# Designing a minibinder against an SCP2 domain from Anaerolineae

A tyrosine sits among leucines on one helix of the target, offering both an aromatic face and a hydroxyl group. That target is an SCP2 sterol-binding domain-containing protein from Anaerolineae, and the binder is a helical miniprotein of 75 residues. All structures and binding outcomes here come from computation, not experiment.

Target sequence: MPKRFLSIEDAFRFLEEHFLPEKATETDVTVQLHLTGEGGGDWFIRIQGGQLKVVPGVAEGMPDLTVTVNTADYLALLNGEMDPLAAYLRGRVQVQGEVKLVYRLQYLFRLPEA

Starting binder: MLSVKEVVEKAKNMNKEQRKEFAEKFEKTKYSRKDKAFLALALLALDYAEREGGSEESRKQARKIIEEIYELSQQ

In silico complex, binder last:
Amino acid sequence: MPKRFLSIEDAFRFLEEHFLPEKATETDVTVQLHLTGEGGGDWFIRIQGGQLKVVPGVAEGMPDLTVTVNTADYLALLNGEMDPLAAYLRGRVQVQGEVKLVYRLQYLFRLPEA
Amino acid sequence: MLSVKEVVEKAKNMNKEQRKEFAEKFEKTKYSRKDKAFLALALLALDYAEREGGSEESRKQARKIIEEIYELSQQ
Repeated sequence: MPKRFLSIEDAFRFLEEHFLPEKATETDVTVQLHLTGEGGGDWFIRIQGGQLKVVPGVAEGMPDLTVTVNTADYLALLNGEMDPLAAYLRGRVQVQGEVKLVYRLQYLFRLPEA
Repeated sequence: MLSVKEVVEKAKNMNKEQRKEFAEKFEKTKYSRKDKAFLALALLALDYAEREGGSEESRKQARKIIEEIYELSQQ
């Protein structure tokens, strides 16, 4: 893996750069991300009509999916440094809402294989 | 070695303690990161259903979600 995400901003930029609009023309979802701890904060990801927006703050409506995880763990997961099953086992990620969206959304991005 | 679908099917009928033990064994395997992520999502859906009171309806919904996630993985 040639590059590591060192900040939340780097991770969000990657998502924006690898988003596949042609696969999201019928998509209308809002994902709330609560990143706890140092460097964290709240962002929501809005995917609508083939467009993706990463917006600081809390979504005004009810998001389809809410993910809560501390910032270091989130970066470790994205960087392939933490096993997703291990993260679940240790209670490091909390997910609320339409859980299937986590899996479905991966097809909207050109993601590197870890 | 079982497919990840077969692994998830086993987990659907497990209680919380059985799922934890099962996941610990699966963590030590050489399944891909994608397959481990699918299992983690399935276990989260099952655990979420139990947090909602563990009703038959919530458990049925979790199983349906798991099947939908699997179907998406086939694309």

Each round mutates the reference, the best binder so far, and is judged against it.

## The surface from Asp83 to Gly97

Round 1 puts glycine in place of Ala23 and phenylalanine in place of Lys36, and underperforms in silico. In the reference, Ala23 on binder helix 2 rests against target Leu89, while Lys36 on helix 3 forms a salt bridge with target Asp83. The variant cannot be placed confidently on the target. Losing either the methyl group or the charge could be responsible.

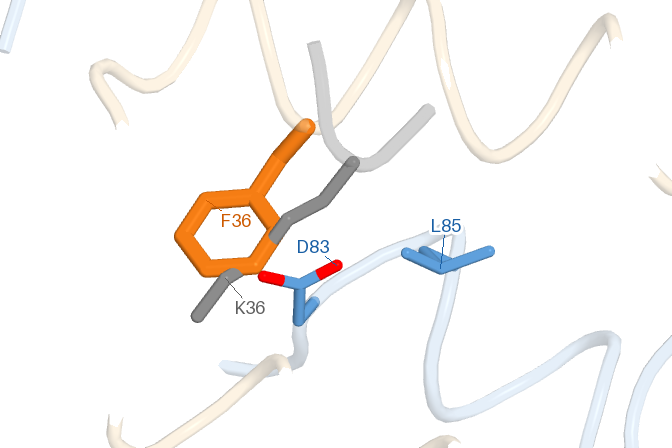
Phenylalanine (orange, the new side chain) in place of Lys36 (gray, the old one), with target Asp83 and Leu85 in blue. Only one of the repeated predictions is pictured each time, with dashes for its possible hydrogen bonds; the discussion ignores those that don't recur across predictions.

Round 2, with phenylalanine in place of Glu24 and tyrosine in place of Asp47, also underperforms. Glu24 on helix 2 lies against target Leu89, and Asp47 on helix 3 only grazes target Tyr88. With both acids turned aromatic, no reliable binding mode emerges, and neither mutation can be singled out.

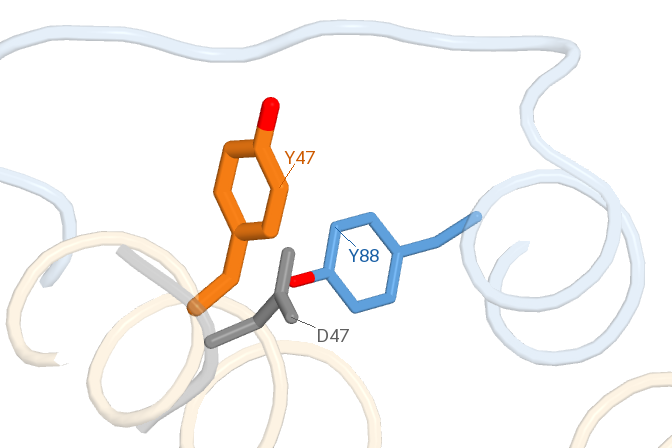
Tyrosine in place of Asp47, with target Tyr88.

Round 3 brings alanine in place of Leu44, glutamine in place of Tyr48 and leucine in place of Ile69. It outperforms the reference by a wide margin in silico and replaces it. On helix 3, Ala44 still meets target Tyr88, and Gln48 hydrogen-bonds to the backbone of target Gly97, where tyrosine leaned on target Gln96. On helix 4, Leu69 adds Val99 to its target partners Lys100 and Tyr103.

Binder Glu27 also gains a salt bridge to target Arg90, while binder Glu24, Phe26 and Ile65 lose contacts. Smaller side chains may let helix 3 settle differently, but the credit belongs to the three mutations together.

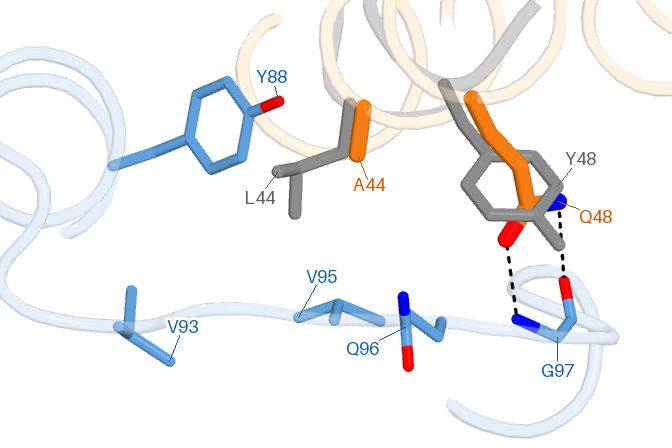
Glutamine in place of Tyr48 and alanine in place of Leu44, with target Tyr88, Val93, Val95, Gln96 and Gly97.

## Tyr103 and the backbone near Leu77

In round 4, glycine in place of Ser73 underperforms. The serine, near the end of helix 4, sits against target Tyr103, which glycine hardly reaches. Glycine's flexibility may also loosen the helix.

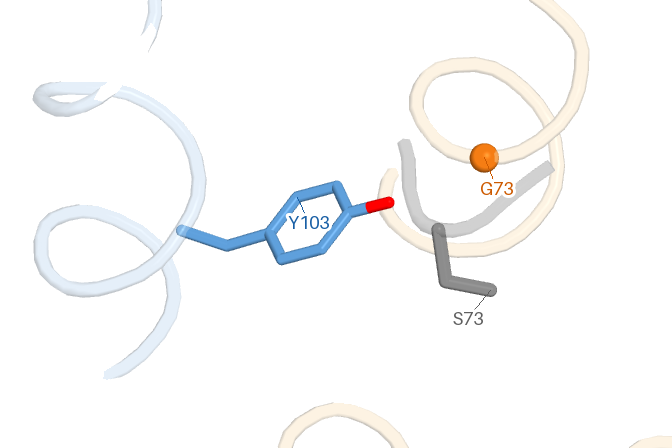
Glycine in place of Ser73, with target Tyr103.

Glutamate in place of Arg33, in round 5, underperforms in silico. From helix 3, arginine hydrogen-bonds to the target backbone at Leu77 and Met82 and touches Gly80 and Pro84. Glutamate makes no lasting contact, probably because it is shorter and cannot donate hydrogen bonds to backbone carbonyls.

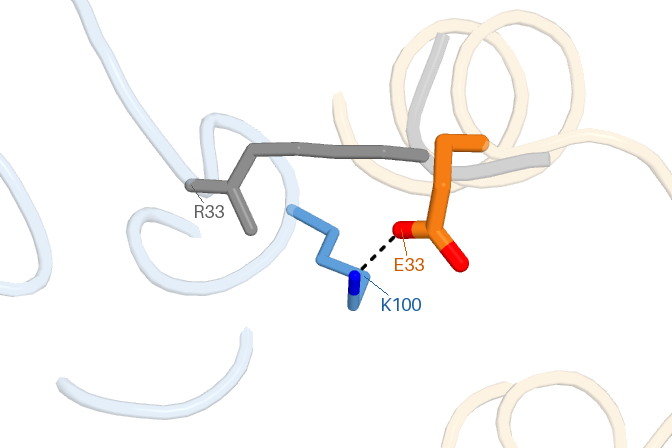
Glutamate in place of Arg33, with the old binder overlaid on the new pose and target Lys100 drawn.

## The rims at Leu89 and Lys100

Round 6 tries glutamate in place of Ala23 and performs on a par with the reference, which stays. Like alanine, glutamate lies against target Leu89, and binder Phe26 and Leu43 pick up contacts with target Leu85 and Leu89, respectively. The position seems to have room for a longer, charged side chain.

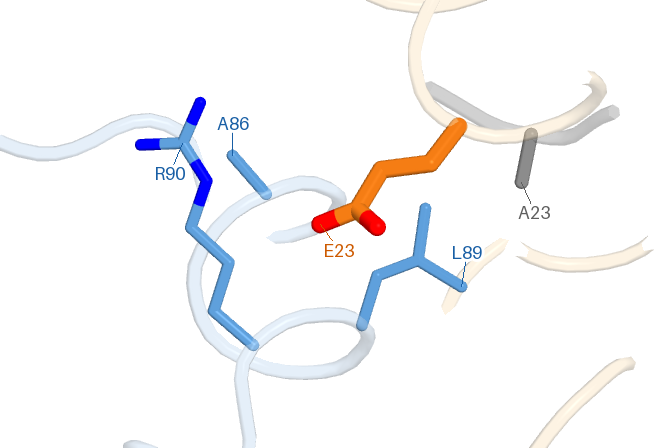
Glutamate in place of Ala23, with the old binder overlaid on the new pose and target Ala86, Leu89 and Arg90 drawn.

Round 7 combines methionine in place of Lys20, valine in place of Asp47 and tyrosine in place of Arg51, and underperforms heavily. In the reference, Lys20 on helix 2 and Arg51 on helix 3 merely brush target Leu89 and Val95, respectively, but Asp47 now hydrogen-bonds to target Tyr88. The variant's placement is uncertain. Valine cannot make that bond, a plausible cause, though two other charges disappear with it.

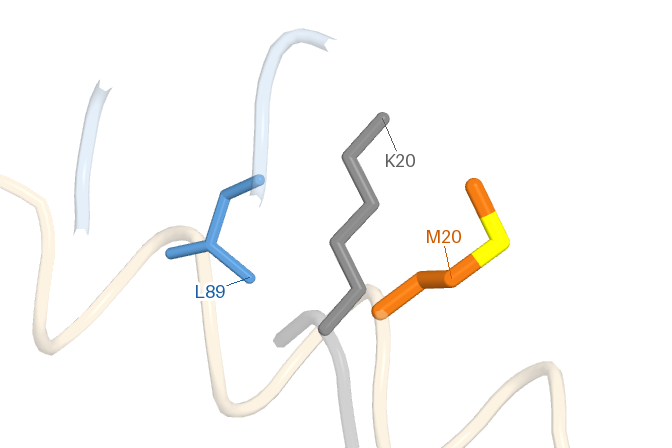
Methionine in place of Lys20, with the variant overlaid on the earlier design's pose and target Leu89 drawn.

With lysine in place of Glu68, round 8 comes out level in silico and is not kept. This helix 4 position still touches target Lys100, but gives up its salt bridge and brings a like charge near target Arg104. The bridge apparently contributes little, as is common for exposed ion pairs.

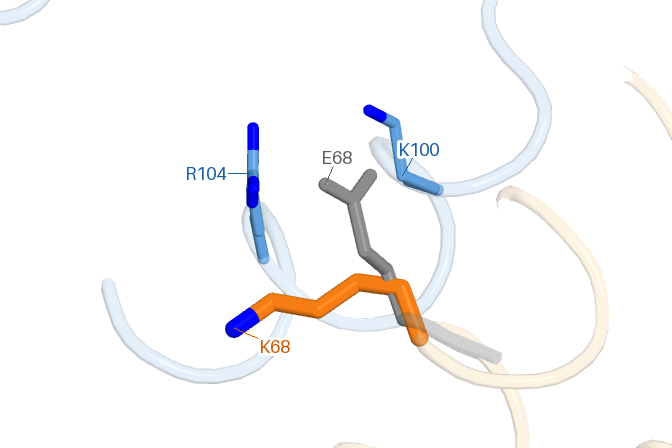
Lysine in place of Glu68, with target Lys100 and Arg104.

## Packing around Pro84 and Leu85

Round 9 sets isoleucine in place of Leu39, outperforms in silico and becomes the reference. Both isomers pack against target Leu85 from helix 3. Binder Arg19 and Phe22 now reach target Leu89 and binder Ala23 meets target Ala86, while binder Ala37 slips off target Pro84. The altered branching may help helix 2 lie closer to the target.

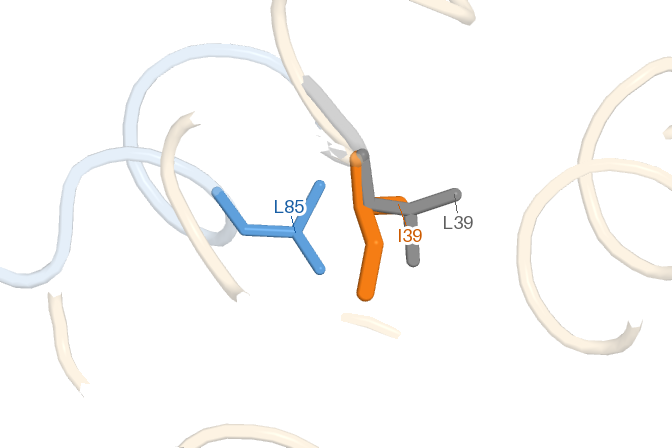
Isoleucine in place of Leu39, with target Leu85.

Isoleucine in place of Ala37 and threonine in place of Ile65 make up round 10, which outperforms the reference and is carried forward. On helix 3, Ile37 packs against target Pro84 and Tyr103, both of which alanine scarcely reached. Position 65 on helix 4 only skims target Val99 and Lys100, before and after. Filling the nonpolar gap is the likelier explanation, although neither mutation is tested alone.

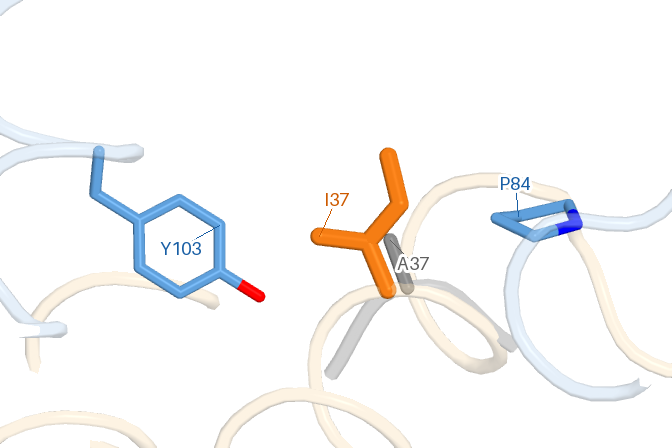
Isoleucine in place of Ala37, with target Pro84 and Tyr103.

Round 11 pairs isoleucine in place of Arg33 with tyrosine in place of Phe38, and underperforms. Ile33 keeps contact with target Pro84 but cannot hydrogen-bond to target Leu77 and Met82, and helix 2 loses contacts with target Leu89 and Ala86. Position 38, also on helix 3, retains its backbone hydrogen bond to target Tyr103. Together with round 5, this points toward the missing arginine.

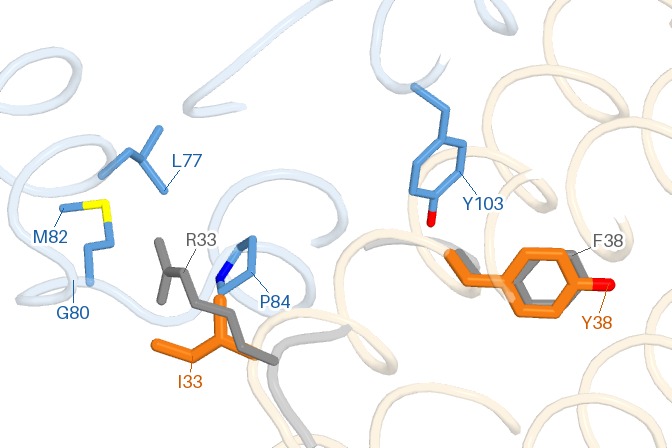
Isoleucine in place of Arg33 and tyrosine in place of Phe38, with target Leu77, Gly80, Met82, Pro84 and Tyr103.

In round 12, tryptophan in place of Ile39 and leucine in place of Asp47 underperform by a large margin in silico. No dependable complex is predicted. Tryptophan may be too bulky where isoleucine meets target Leu85, and leucine cannot reproduce the hydrogen bond to target Tyr88. Either could be enough.

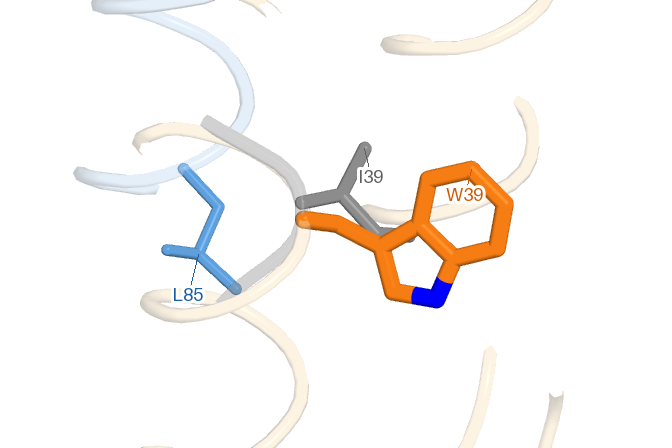
Tryptophan in place of Ile39, with target Leu85.

## The edges at Tyr103 and Gly97

Round 13, tyrosine in place of Phe38 plus histidine in place of Ser73, ties with the reference and is set aside. The backbone bond from position 38 to target Tyr103 persists, while His73 barely meets that ring and binder Ile37 loses contact with it. Since histidine and glycine both give up serine's packing, that loss alone seems not to explain round 4.

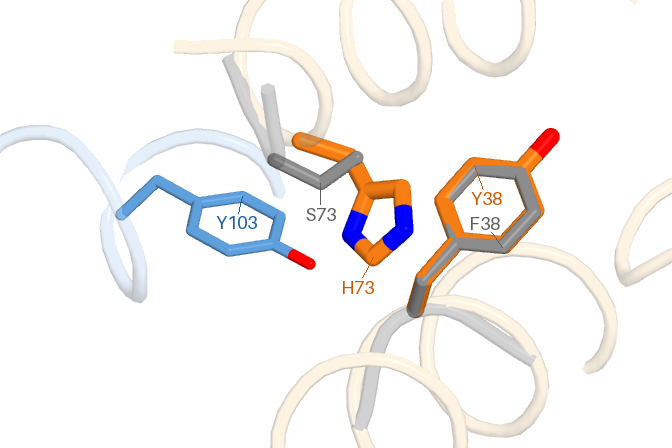
Tyrosine in place of Phe38 and histidine in place of Ser73, with target Tyr103.

Glycine in place of Asn13 and glutamate in place of Gln48 leave round 14 about even in silico, so the reference stands. Position 13 on helix 1 makes no sustained target contact in either form. Glu48 stops packing on target Gln96 but keeps a hydrogen bond to the target's Gly97 backbone, suggesting that either polar side chain can serve.

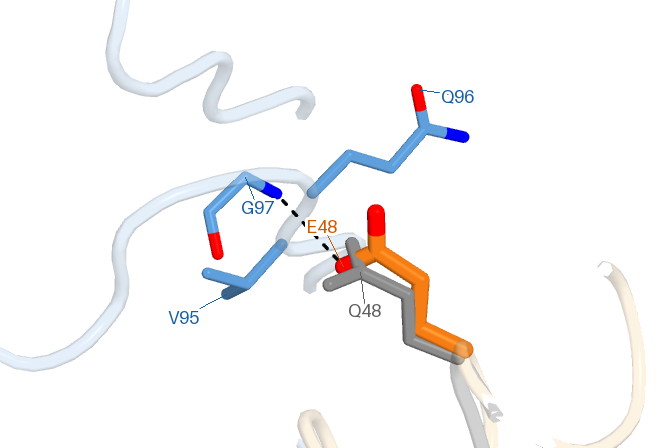
Glutamate in place of Gln48, with target Val95, Gln96 and Gly97.

## The face around Asp83 and Leu85

Round 15 puts tyrosine in place of Phe26 and matches the reference without displacing it. From helix 2, phenylalanine packs against target Leu85, whereas tyrosine only brushes Leu85 and Asp83. This contact appears to matter little.

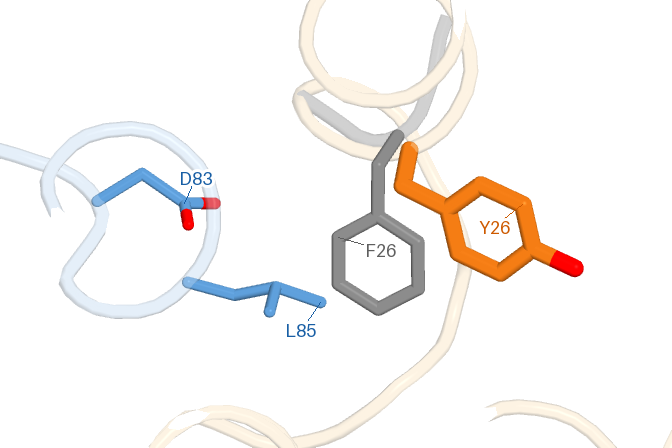
Tyrosine in place of Phe26, with target Asp83 and Leu85.

Round 16, with asparagine in place of Lys36 and glutamate in place of Ala40, underperforms severely in silico. Lys36 lies along target Asp83, Pro84 and Leu85 and forms a salt bridge with the aspartate; asparagine makes only a hydrogen bond to it. Glu40 keeps alanine's contacts but pushes a charge against target Leu85 and Tyr88, and binder Arg33 loses both its bonds to the target backbone. The shortened side chain and the crowded acid are both plausible causes.

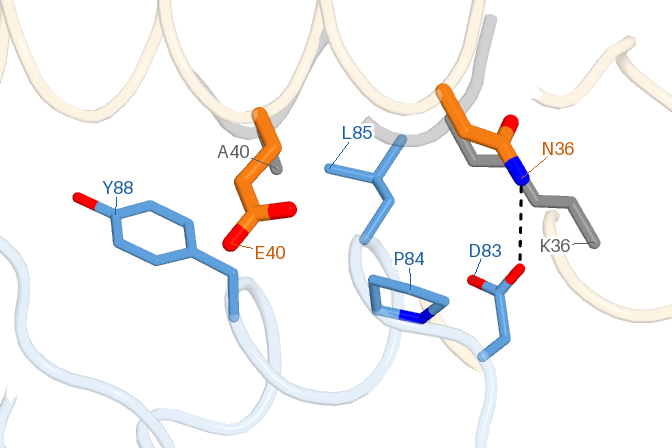
Asparagine in place of Lys36 and glutamate in place of Ala40, with target Asp83, Pro84, Leu85 and Tyr88.

## The whole interface

The best design is the one from round 10, carrying Ile37, Ile39, Ala44, Gln48, Thr65 and Leu69. It far outperforms the starting binder in silico, and its interface is predicted with confidence.

Final binder: MLSVKEVVEKAKNMNKEQRKEFAEKFEKTKYSRKDKIFIALALAALDQAEREGGSEESRKQARKTIEELYELSQQ

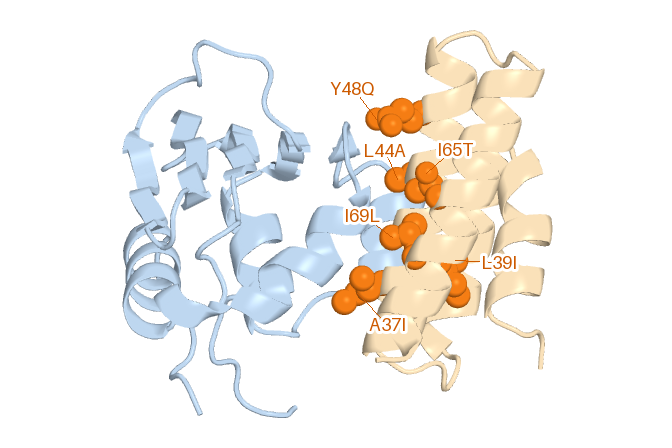
The final complex, with the target pale blue, the binder pale orange and side chains that differ from the start as orange spheres.

The predictions favor a binder whose helix 3 covers target Pro84, Leu85, Tyr88 and Tyr103 with compact nonpolar side chains: isoleucine at 37 and 39, alanine at 40 and 44. Helix 2 flanks this core at target Leu89, and Leu69 on helix 4 meets target Val99, Lys100 and Tyr103.

Around the core, they favor binder Arg33 for the target backbone at Leu77 and Met82, Lys36 for target Asp83, Asp47 for target Tyr88, and glutamine or glutamate at 48 for target Gly97. Of these, only Arg33 is tested alone. Glutamate at 23, tyrosine at 26 and lysine at 68 are tolerated without predicted gain.

The predictions argue against replacing Arg33 or putting glycine at 73. With less certainty, since these mutations come in combinations, they also disfavor losing Lys36, a hydrophobic residue at 47, great bulk at 39 and a charge at 40.